Scientist: The target is an Rrf2 family transcriptional regulator from Lachnospiraceae, possibly only one domain of it. Its sequence: MIDSQKSAIGHEKSAIYIMKSTIAQQKYNEPSKANILKVYDVIEKNQIFGTRKIAEILDCSPSTARAVMTKLRDMEVVKAVNGKGKGKYVFID
The binder is a minibinder of 68 residues. The starting design: SRREEIVERLERAFNKFLILMEMAKSKKEKEKIKKEFIEQLKEFRKEVKNDPELRELVLEIMIFALSQ

The two are predicted to dock like this:
Amino acid sequence: MIDSQKSAIGHEKSAIYIMKSTIAQQKYNEPSKANILKVYDVIEKNQIFGTRKIAEILDCSPSTARAVMTKLRDMEVVKAVNGKGKGKYVFID
Amino acid sequence: SRREEIVERLERAFNKFLILMEMAKSKKEKEKIKKEFIEQLKEFRKEVKNDPELRELVLEIMIFALSQ
Repeated sequence: MIDSQKSAIGHEKSAIYIMKSTIAQQKYNEPSKANILKVYDVIEKNQIFGTRKIAEILDCSPSTARAVMTKLRDMEVVKAVNGKGKGKYVFID
Repeated sequence: SRREEIVERLERAFNKFLILMEMAKSKKEKEKIKKEFIEQLKEFRKEVKNDPELRELVLEIMIFALSQ
């Protein structure tokens, strides 16, 4: 049986695939990538968190958790939360 | 569609970033290119906040850009 229509992929899906493939082909040294993505998946939109929560989520050292937080701040995907002590952040929408 | 428009603009910005980084001749120039691209990605993040697939893609691109 020949299914001539099952592989029709829209331009947007091809572009997404190409971008993901380009990134995957780059040999770049970002050891925290998986850790960043996991924290992003686990922390809820309005959840206030600090490095201790990151270490708990990742079951990792304090230094690894601080590196992850530094990356989140460098990407500007988190903002500081006032009135909850220093070192507390929430993800920006 | 709006989603297709966003993806096309994101692809164009991503490809421009790759070209500019390849052409850059100094660390100062590379840092400027990265900073400008991150600003663009923050705007894309706002546009795709309700689209899980695109939200993850933009984050992946941000991680990649900062590693360069």
What does the site look like?

Colleague: Mostly helical, and mixed in character. The target offers greasy side chains, among them Ile16, Met19, Ile23, Ile36, Leu37 and Met75, with Tyr40 beside them. A strand and loops add Phe91, Val77 and Ile92. Charges are scattered around these: Glu12, Asp41, Glu76 and Asp93 are negative, Lys20 and Lys33 positive. The binder covers this with three helices. Helix 1 lies along the target's Glu12 to Ile23, helix 2 reaches Glu76, Val77 and Ile92, and helix 3 runs past Ile16, Leu37, Tyr40 and Met75. Everything here, structures and outcomes alike, is computed; no experiment has tested any of it.

Scientist: The first round is Arg45Phe, in the binder's helix 2. What does Arg45 do, and what happens with Phe there?

Colleague: The change is predicted to improve binding, so it is carried forward. Arg45 lies against the target's Val77, and its side chain hydrogen-bonds to the backbone of Ile92. Phe45 gives up that bond but touches Tyr40, Val77 and Ile92. Nearby, the binder's Lys46 gains contact with the target's Ile92 and Asp93. A likely reason is that a large aromatic side chain suits this mostly greasy patch better than a charged one.

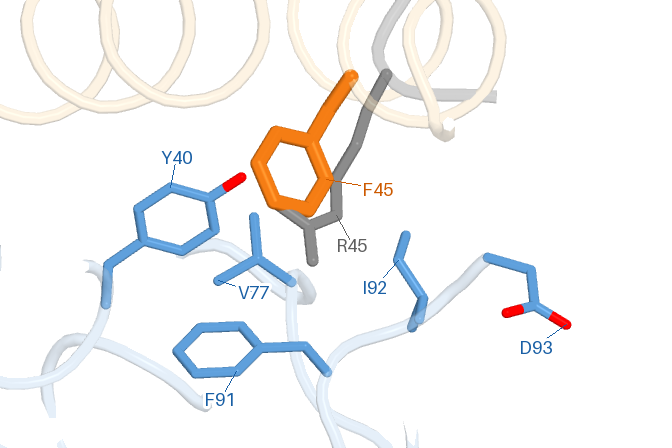
Close-up of Arg45Phe with the target's Tyr40, Val77, Phe91, Ile92 and Asp93; the old side chain is gray, the new one orange and the target's residues blue. Throughout, dashed lines are the polar contacts of just the one model drawn; some don't hold up in repeat predictions, and the text doesn't count them.

Scientist: The next round makes three changes at once, Val7Trp/Arg55Ile/Ile61Thr. Val7 is in helix 1 and the other two are in helix 3. How does the set do?

Colleague: It is expected to be a much weaker binder, and the best design so far stays as it was. Before the changes, Val7 nestles against the target's Glu12 and Ile16, Arg55 touches Tyr40 and hydrogen-bonds through its side chain to the backbone of Ile92, and Ile61 sits on Ile23. Afterwards the model can't place the binder reliably, so there are no new contacts to read. Trp is far bulkier than Val, Ile can't replace Arg55's hydrogen bond, and Thr is more polar than Ile, but nothing here says which change does the harm.

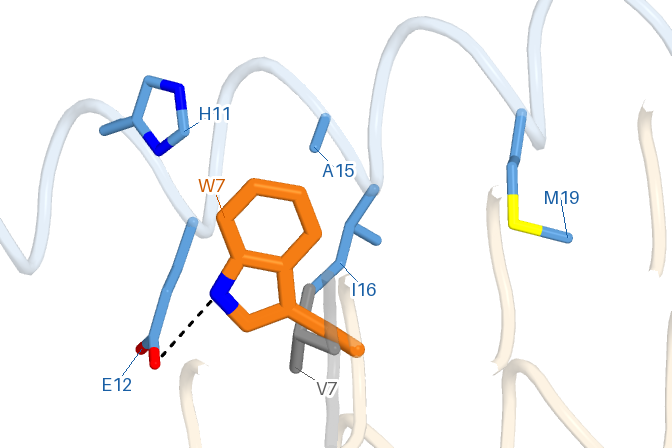
Close-up of Val7Trp with the target's His11, Glu12, Ala15, Ile16 and Met19.

Scientist: Now position 7 alone, with a gentler swap: Val7Ile.

Colleague: Predicted binding is unchanged, and Val7 is kept. Ile7 meets the same two target residues, Glu12 and Ile16. Two contacts fade elsewhere, the binder's Glu11 with the target's Ala15 and its Glu56 with Tyr40. The two side chains are close in size and equally greasy, which probably explains the tie.

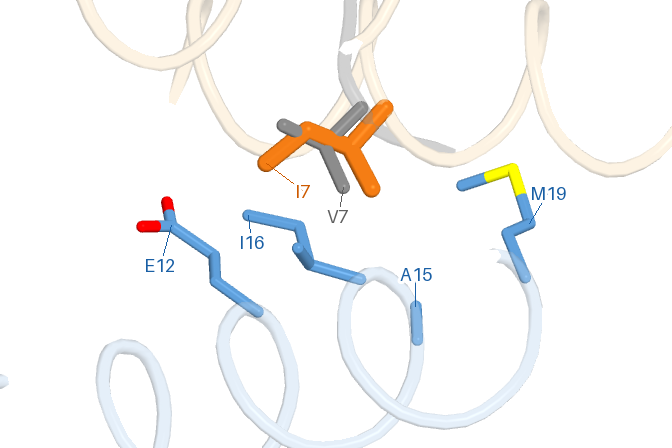
Close-up of Val7Ile with the target's Glu12, Ala15, Ile16 and Met19.

Scientist: Then Arg3Tyr/Lys46Tyr/Leu57Arg, one change on each helix. What is at stake?

Colleague: The calculation strongly disfavors it, so none of the three is kept. Arg3 forms a salt bridge with the target's Glu12, Lys46 touches Ile92 and Asp93, and Leu57 sits against Ile16 and Lys20. With the changes made, the predicted placement of the binder is no longer trustworthy. Tyr3 can't keep a salt bridge, and Arg57 would bring a positive charge close to the target's Lys20. Either could contribute, but the round doesn't separate them.

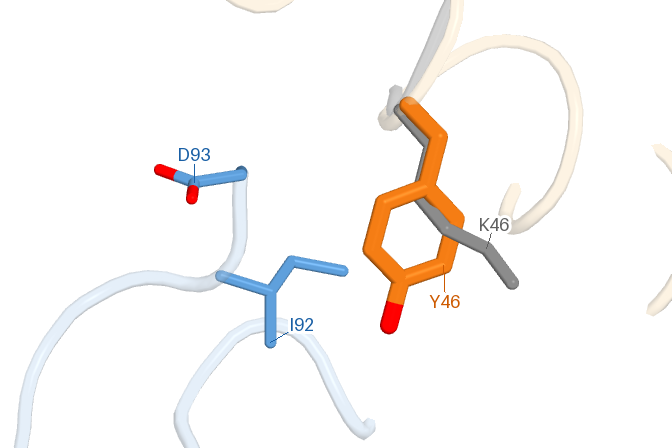
Close-up of Lys46Tyr, the variant laid onto the earlier design's pose, with the target's Ile92 and Asp93.

Scientist: Next, Leu10Ala/Phe14Asn in helix 1, together with Asn50Gln in a loop.

Colleague: Predicted binding is much weaker, and the set is dropped. Leu10 rests on the target's Met19, and Ala10 hardly reaches it. Phe14 covers Met19, Thr22 and Ile23, while Asn14 keeps only Met19. Asn50 hydrogen-bonds to the target's Lys45, and Gln50 has almost no contact there. Some contacts appear elsewhere, including a salt bridge from the binder's Glu56 to the target's Lys20, without rescuing the result. The loss of greasy surface in helix 1 is a plausible cause, though the three changes can't be told apart.

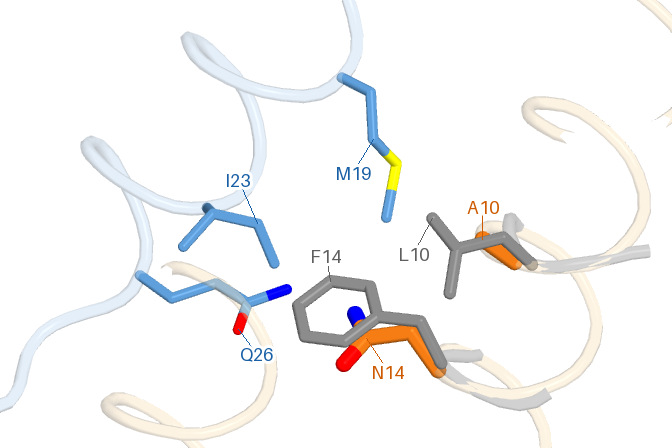
Close-up of Phe14Asn and Leu10Ala, the old binder laid onto the new pose, with the target's Met19, Ile23 and Gln26.

Scientist: Back to position 45, where Phe now sits. This round is Phe45Thr on its own.

Colleague: This one is predicted to impair binding badly, so Phe45 stays. Phe45 touches the target's Tyr40, Val77 and Ile92; Thr45 holds no lasting contact with the target at all. The binder's Lys46 also lets go of Ile92 and Asp93. Thr is probably too small to fill the space that Phe occupies.

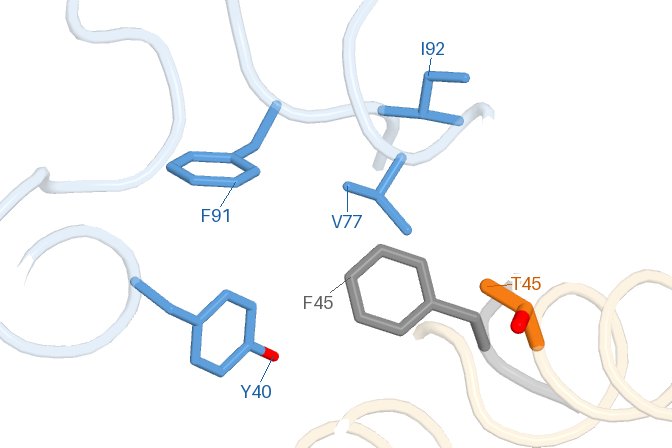
Close-up of Phe45Thr with the target's Tyr40, Val77, Phe91 and Ile92.

Scientist: Another triple: Glu4Ser/Ile19Ala in helix 1 and Glu56Arg in helix 3. What did the old residues do?

Colleague: The set is expected to be a much stronger binder, and all three changes are carried forward. Glu4 lies against the target's Ala8, whereas Ser4 hydrogen-bonds to Glu12 through both its backbone and its side chain. Ile19 has no steady contact with the target, and neither does Ala19. Glu56 touches Tyr40; Arg56 touches Leu37 and Tyr40 and forms a salt bridge with Asp41. That new pairing of opposite charges is an attractive explanation, but the gain belongs to the set, since no round tests its members singly.

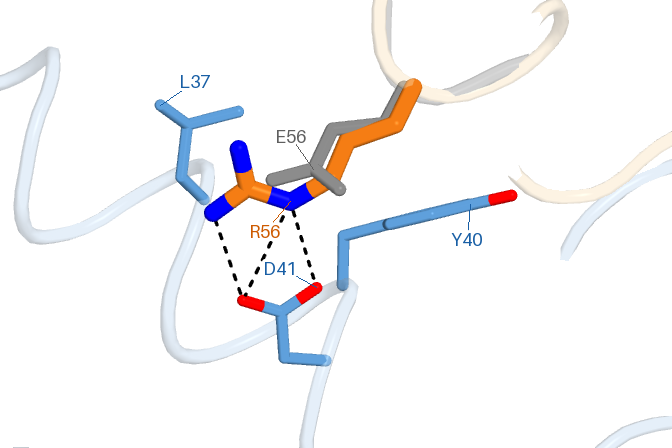
Close-up of Glu56Arg with the target's Leu37, Tyr40 and Asp41.

Scientist: On that design, the next round is Arg3His/Met62Lys/Phe64Gln. Helix 3 gets two polar side chains here.

Colleague: It is disfavored by the calculation, clearly though not drastically, and the best design so far stands. His3 still touches the target's Glu12 but has a hydrogen bond where Arg3 has a salt bridge. Met62 sits on Met75 and Val77; Lys62 keeps Val77 and hydrogen-bonds to the backbone of Met75 and Glu76. Phe64 covers Ile23, Gln26 and Tyr28, while Gln64 keeps the first two and bonds to the backbone of Tyr28. So polar bonds replace some greasy contact, and on balance that may be a poor trade. Which change costs most is open.

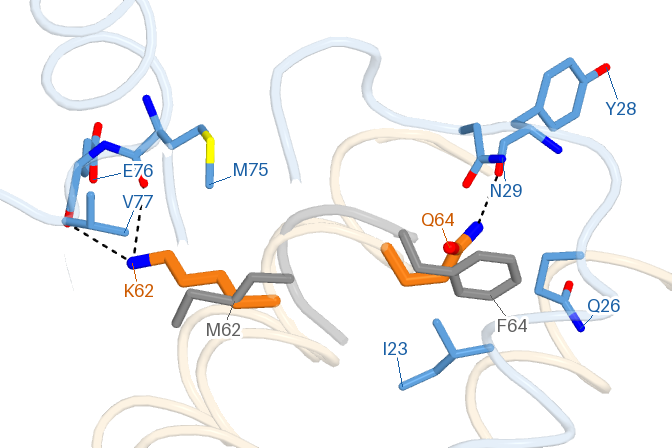
Close-up of Phe64Gln and Met62Lys with the target's Ile23, Gln26, Tyr28, Asn29, Met75, Glu76 and Val77.

Scientist: Lys42 in helix 2 sits near an acidic residue of the target. What does Lys42Ile do?

Colleague: Predicted binding stays level, and Lys42 is kept. Lys42 touches the target's Met75 and Glu76 and forms a salt bridge with Glu76. Ile42 keeps only the contact with Glu76, and the salt bridge is gone. Small gains appear nearby: the binder's Phe45 meets Phe91, and its Lys46 meets Asp93. These may offset the loss, so the salt bridge doesn't look essential.

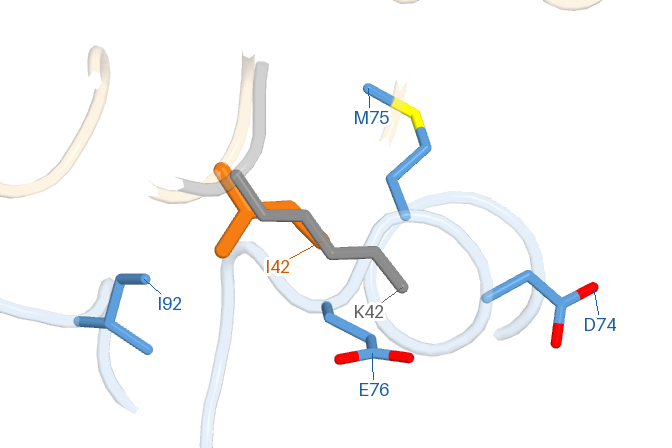
Close-up of Lys42Ile with the target's Asp74, Met75, Glu76 and Ile92.

Scientist: A similar swap in helix 3 now, Glu60Ile.

Colleague: It makes no real difference to predicted binding, so Glu60 remains. Glu60 rests on the target's Leu37, and Ile60 adds Ile23 to that. A greasy side chain fits beside those two, yet other contacts slip: the binder's Leu54 leaves Ile16 and its Leu59 leaves Ile36. Gains and losses seem to cancel.

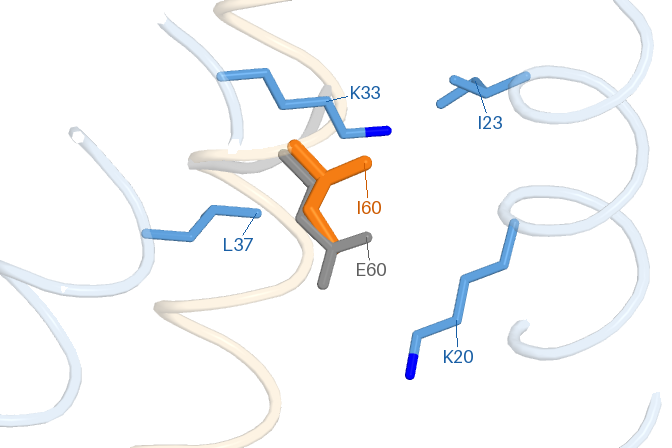
Close-up of Glu60Ile with the target's Lys20, Ile23, Lys33 and Leu37.

Scientist: Ile63, also in helix 3, has many neighbors. The round is Ile63Lys.

Colleague: Predicted binding is far weaker, and the change is rejected. Ile63 touches the target's Glu30, Lys33, Ile36, Leu37 and Met75. With Lys63 the model finds no dependable arrangement of the complex. This is a single change, so the fault lies at this position. A positive charge set among greasy residues and close to the target's Lys33 is the probable reason.

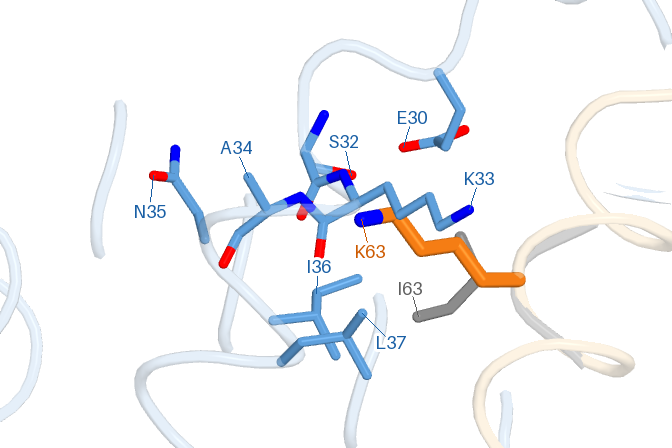
Close-up of Ile63Lys, the variant laid onto the earlier design's pose, with the target's Glu30, Ser32, Lys33, Ala34, Asn35, Ile36 and Leu37.

Scientist: The same position again, this time Ile63Val.

Colleague: The calculation sees no meaningful difference, and Ile63 stays. Val63 is slightly smaller and keeps only the target's Lys33 and Ile36 of the five residues that Ile63 touches. Elsewhere the binder's Glu60 picks up a salt bridge with the target's Lys20. Val is still greasy and uncharged, which seems to be enough here.

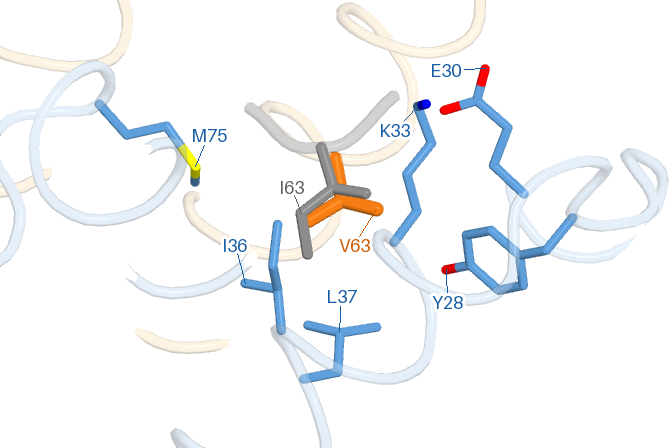
Close-up of Ile63Val with the target's Tyr28, Glu30, Lys33, Ile36, Leu37 and Met75.

Scientist: Next comes Phe45Met/Leu54His/Phe64Met, which replaces two aromatic side chains and one Leu.

Colleague: As a set it is expected to be a much weaker binder, so all three old residues return. Met45 keeps the target's Val77 but loses Ile92. His54 swaps Leu54's contact with Ile16 for a hydrogen bond to Glu12. Met64 keeps Gln26 and Tyr28 but leaves Ile23. Each change gives up a greasy contact, which may be the common thread, though the blame can't be divided.

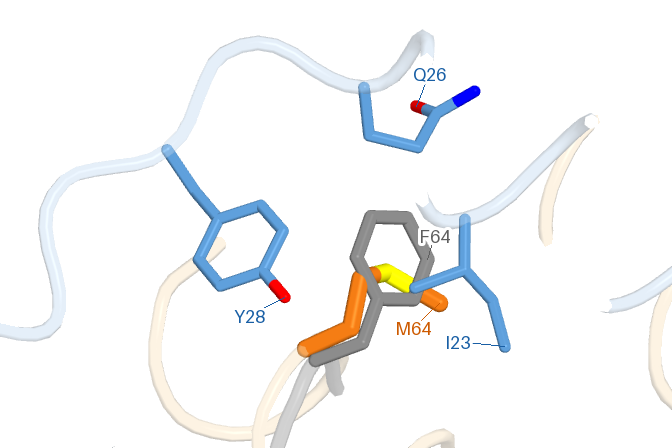
Close-up of Phe64Met with the target's Ile23, Gln26 and Tyr28.

Scientist: Near the end of helix 3, Leu66Phe. Is there room for the larger ring?

Colleague: There appears to be, but predicted binding is unchanged and Leu66 is kept. Leu66 sits on the target's Met75; Phe66 sits there too and adds Asp74. The binder's Lys42 loses its own contact with Met75. The extra size seems to bring little of value at this spot.

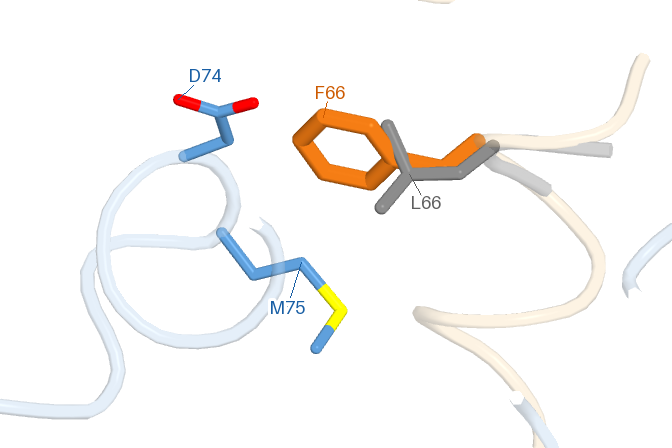
Close-up of Leu66Phe with the target's Asp74 and Met75.

Scientist: Position 63 once more, with Ile63Leu.

Colleague: Another tie in the predictions, and Ile63 holds its place. Leu63 keeps the target's Lys33, Ile36, Leu37 and Met75, and misses only Glu30. Leu and Ile are the same size and equally greasy, so the result is unsurprising.

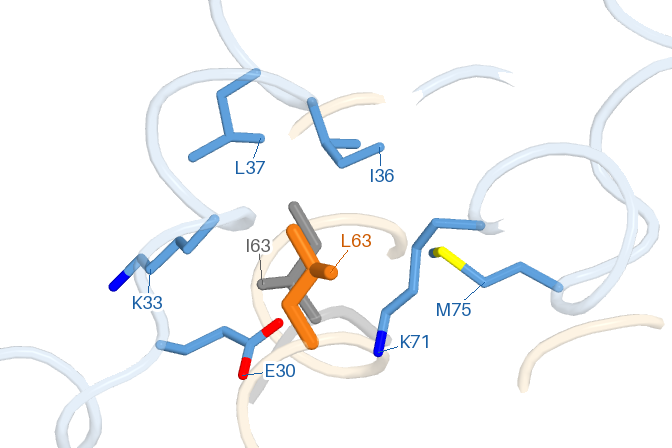
Close-up of Ile63Leu with the target's Glu30, Lys33, Ile36, Leu37, Lys71 and Met75.

Scientist: And Ser67Asn, almost at the binder's last residue?

Colleague: Predicted binding doesn't move, so Ser67 is retained. Both residues touch the target's Tyr28 and Glu30, and Asn67 adds a hydrogen bond to Glu30. One more polar bond at this end of the helix apparently counts for little.

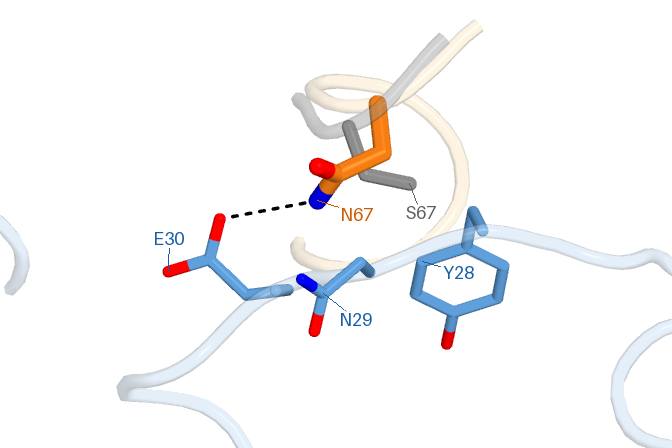
Close-up of Ser67Asn with the target's Tyr28, Asn29 and Glu30.

Scientist: The next round is Leu59Phe, in the middle of helix 3's contact with the target.

Colleague: The change is favored by the calculation, a plain gain, and Phe59 is carried forward. Leu59 already touches the target's Ile36, Leu37, Tyr40, Met75 and Val77. Phe59 keeps all five and adds Leu72, and the binder's Phe45 regains Tyr40. A few contacts go elsewhere, such as the binder's Arg56 with Leu37. The larger aromatic side chain probably covers more of this greasy surface.

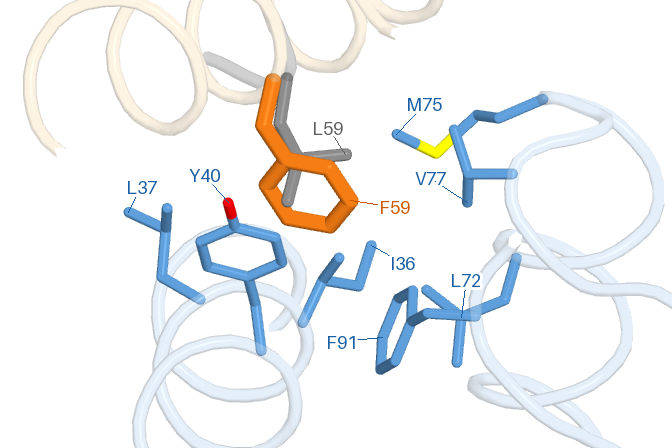
Close-up of Leu59Phe with the target's Ile36, Leu37, Tyr40, Leu72, Met75, Val77 and Phe91.

Scientist: The last round is Lys42Arg/Lys49Arg/Leu66Met, all conservative swaps.

Colleague: Predicted binding is about the same, so the three are not adopted. Arg42 keeps the salt bridge with the target's Glu76 and adds a side-chain hydrogen bond to the backbone of Met75. Arg49 stays on Asp93 as Lys49 does, and Met66 stays on Met75 as Leu66 does. Charge and greasiness are preserved throughout, which fits the lack of change.

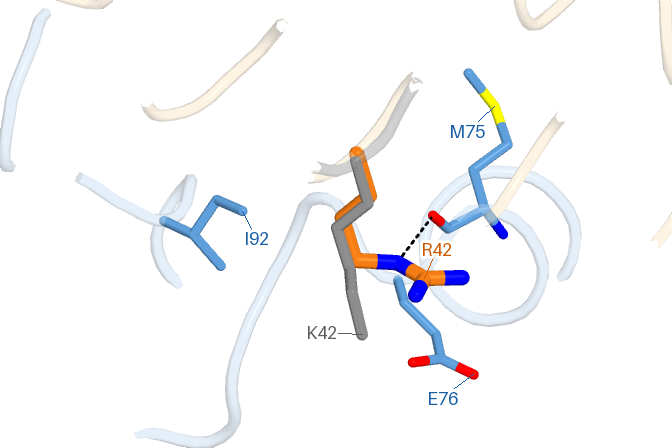
Close-up of Lys42Arg with the target's Met75, Glu76 and Ile92.

Scientist: So which design comes out on top?

Colleague: The one from the Leu59Phe round. It carries Glu4Ser, Ile19Ala, Arg45Phe, Glu56Arg and Leu59Phe, and it is predicted to bind far more strongly than the starting design. Its sequence: SRRSEIVERLERAFNKFLALMEMAKSKKEKEKIKKEFIEQLKEFFKEVKNDPELRRLVFEIMIFALSQ

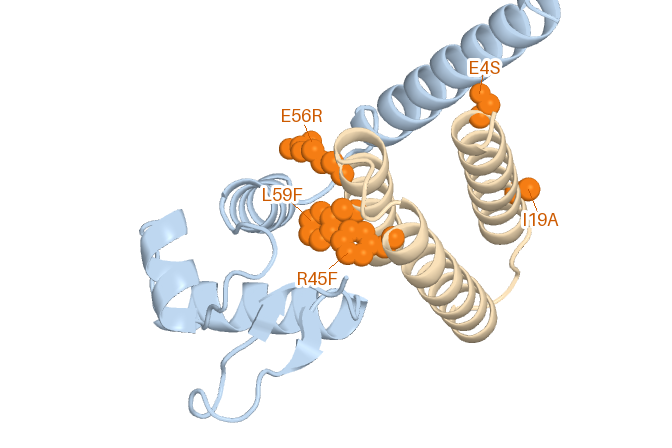
The whole final complex, with the target pale blue, the binder pale orange and the side chains that differ from the start shown as orange spheres.

Scientist: What does this target want from a binder, then?

Colleague: The predictions favor greasy side chains at the center and well-matched charges around them. Position 45 is the clearest case: beside the target's Tyr40, Val77 and Ile92, Phe does better than Arg and much better than Thr. Met fails there too, but only alongside two other changes. Position 59 wants something large and greasy, and Phe beats Leu. Position 63 accepts Ile, Val or Leu but not Lys, so avoid a positive charge there.

In helix 1, keep Leu10 and Phe14 over the target's Met19, and in helix 3 keep Leu54, Leu57, Met62 and Phe64. Every set that replaces any of these is predicted to do worse, though none shows which residue matters most. Position 7 takes Val or Ile equally well; Trp there is suspect, but untested alone.

As for charge, Arg56 beside the target's Asp41 and Ser4 beside its Glu12 both arrive in the set with the largest predicted gain, so they are worth keeping, with the credit unsettled. Arg3 also pairs with Glu12, and both sets that replace it are disfavored. Not every charged contact matters, though: position 42 tolerates the loss of its salt bridge with Glu76. Positions 60, 66 and 67 are similarly forgiving, so changes there are unlikely to shift the prediction much.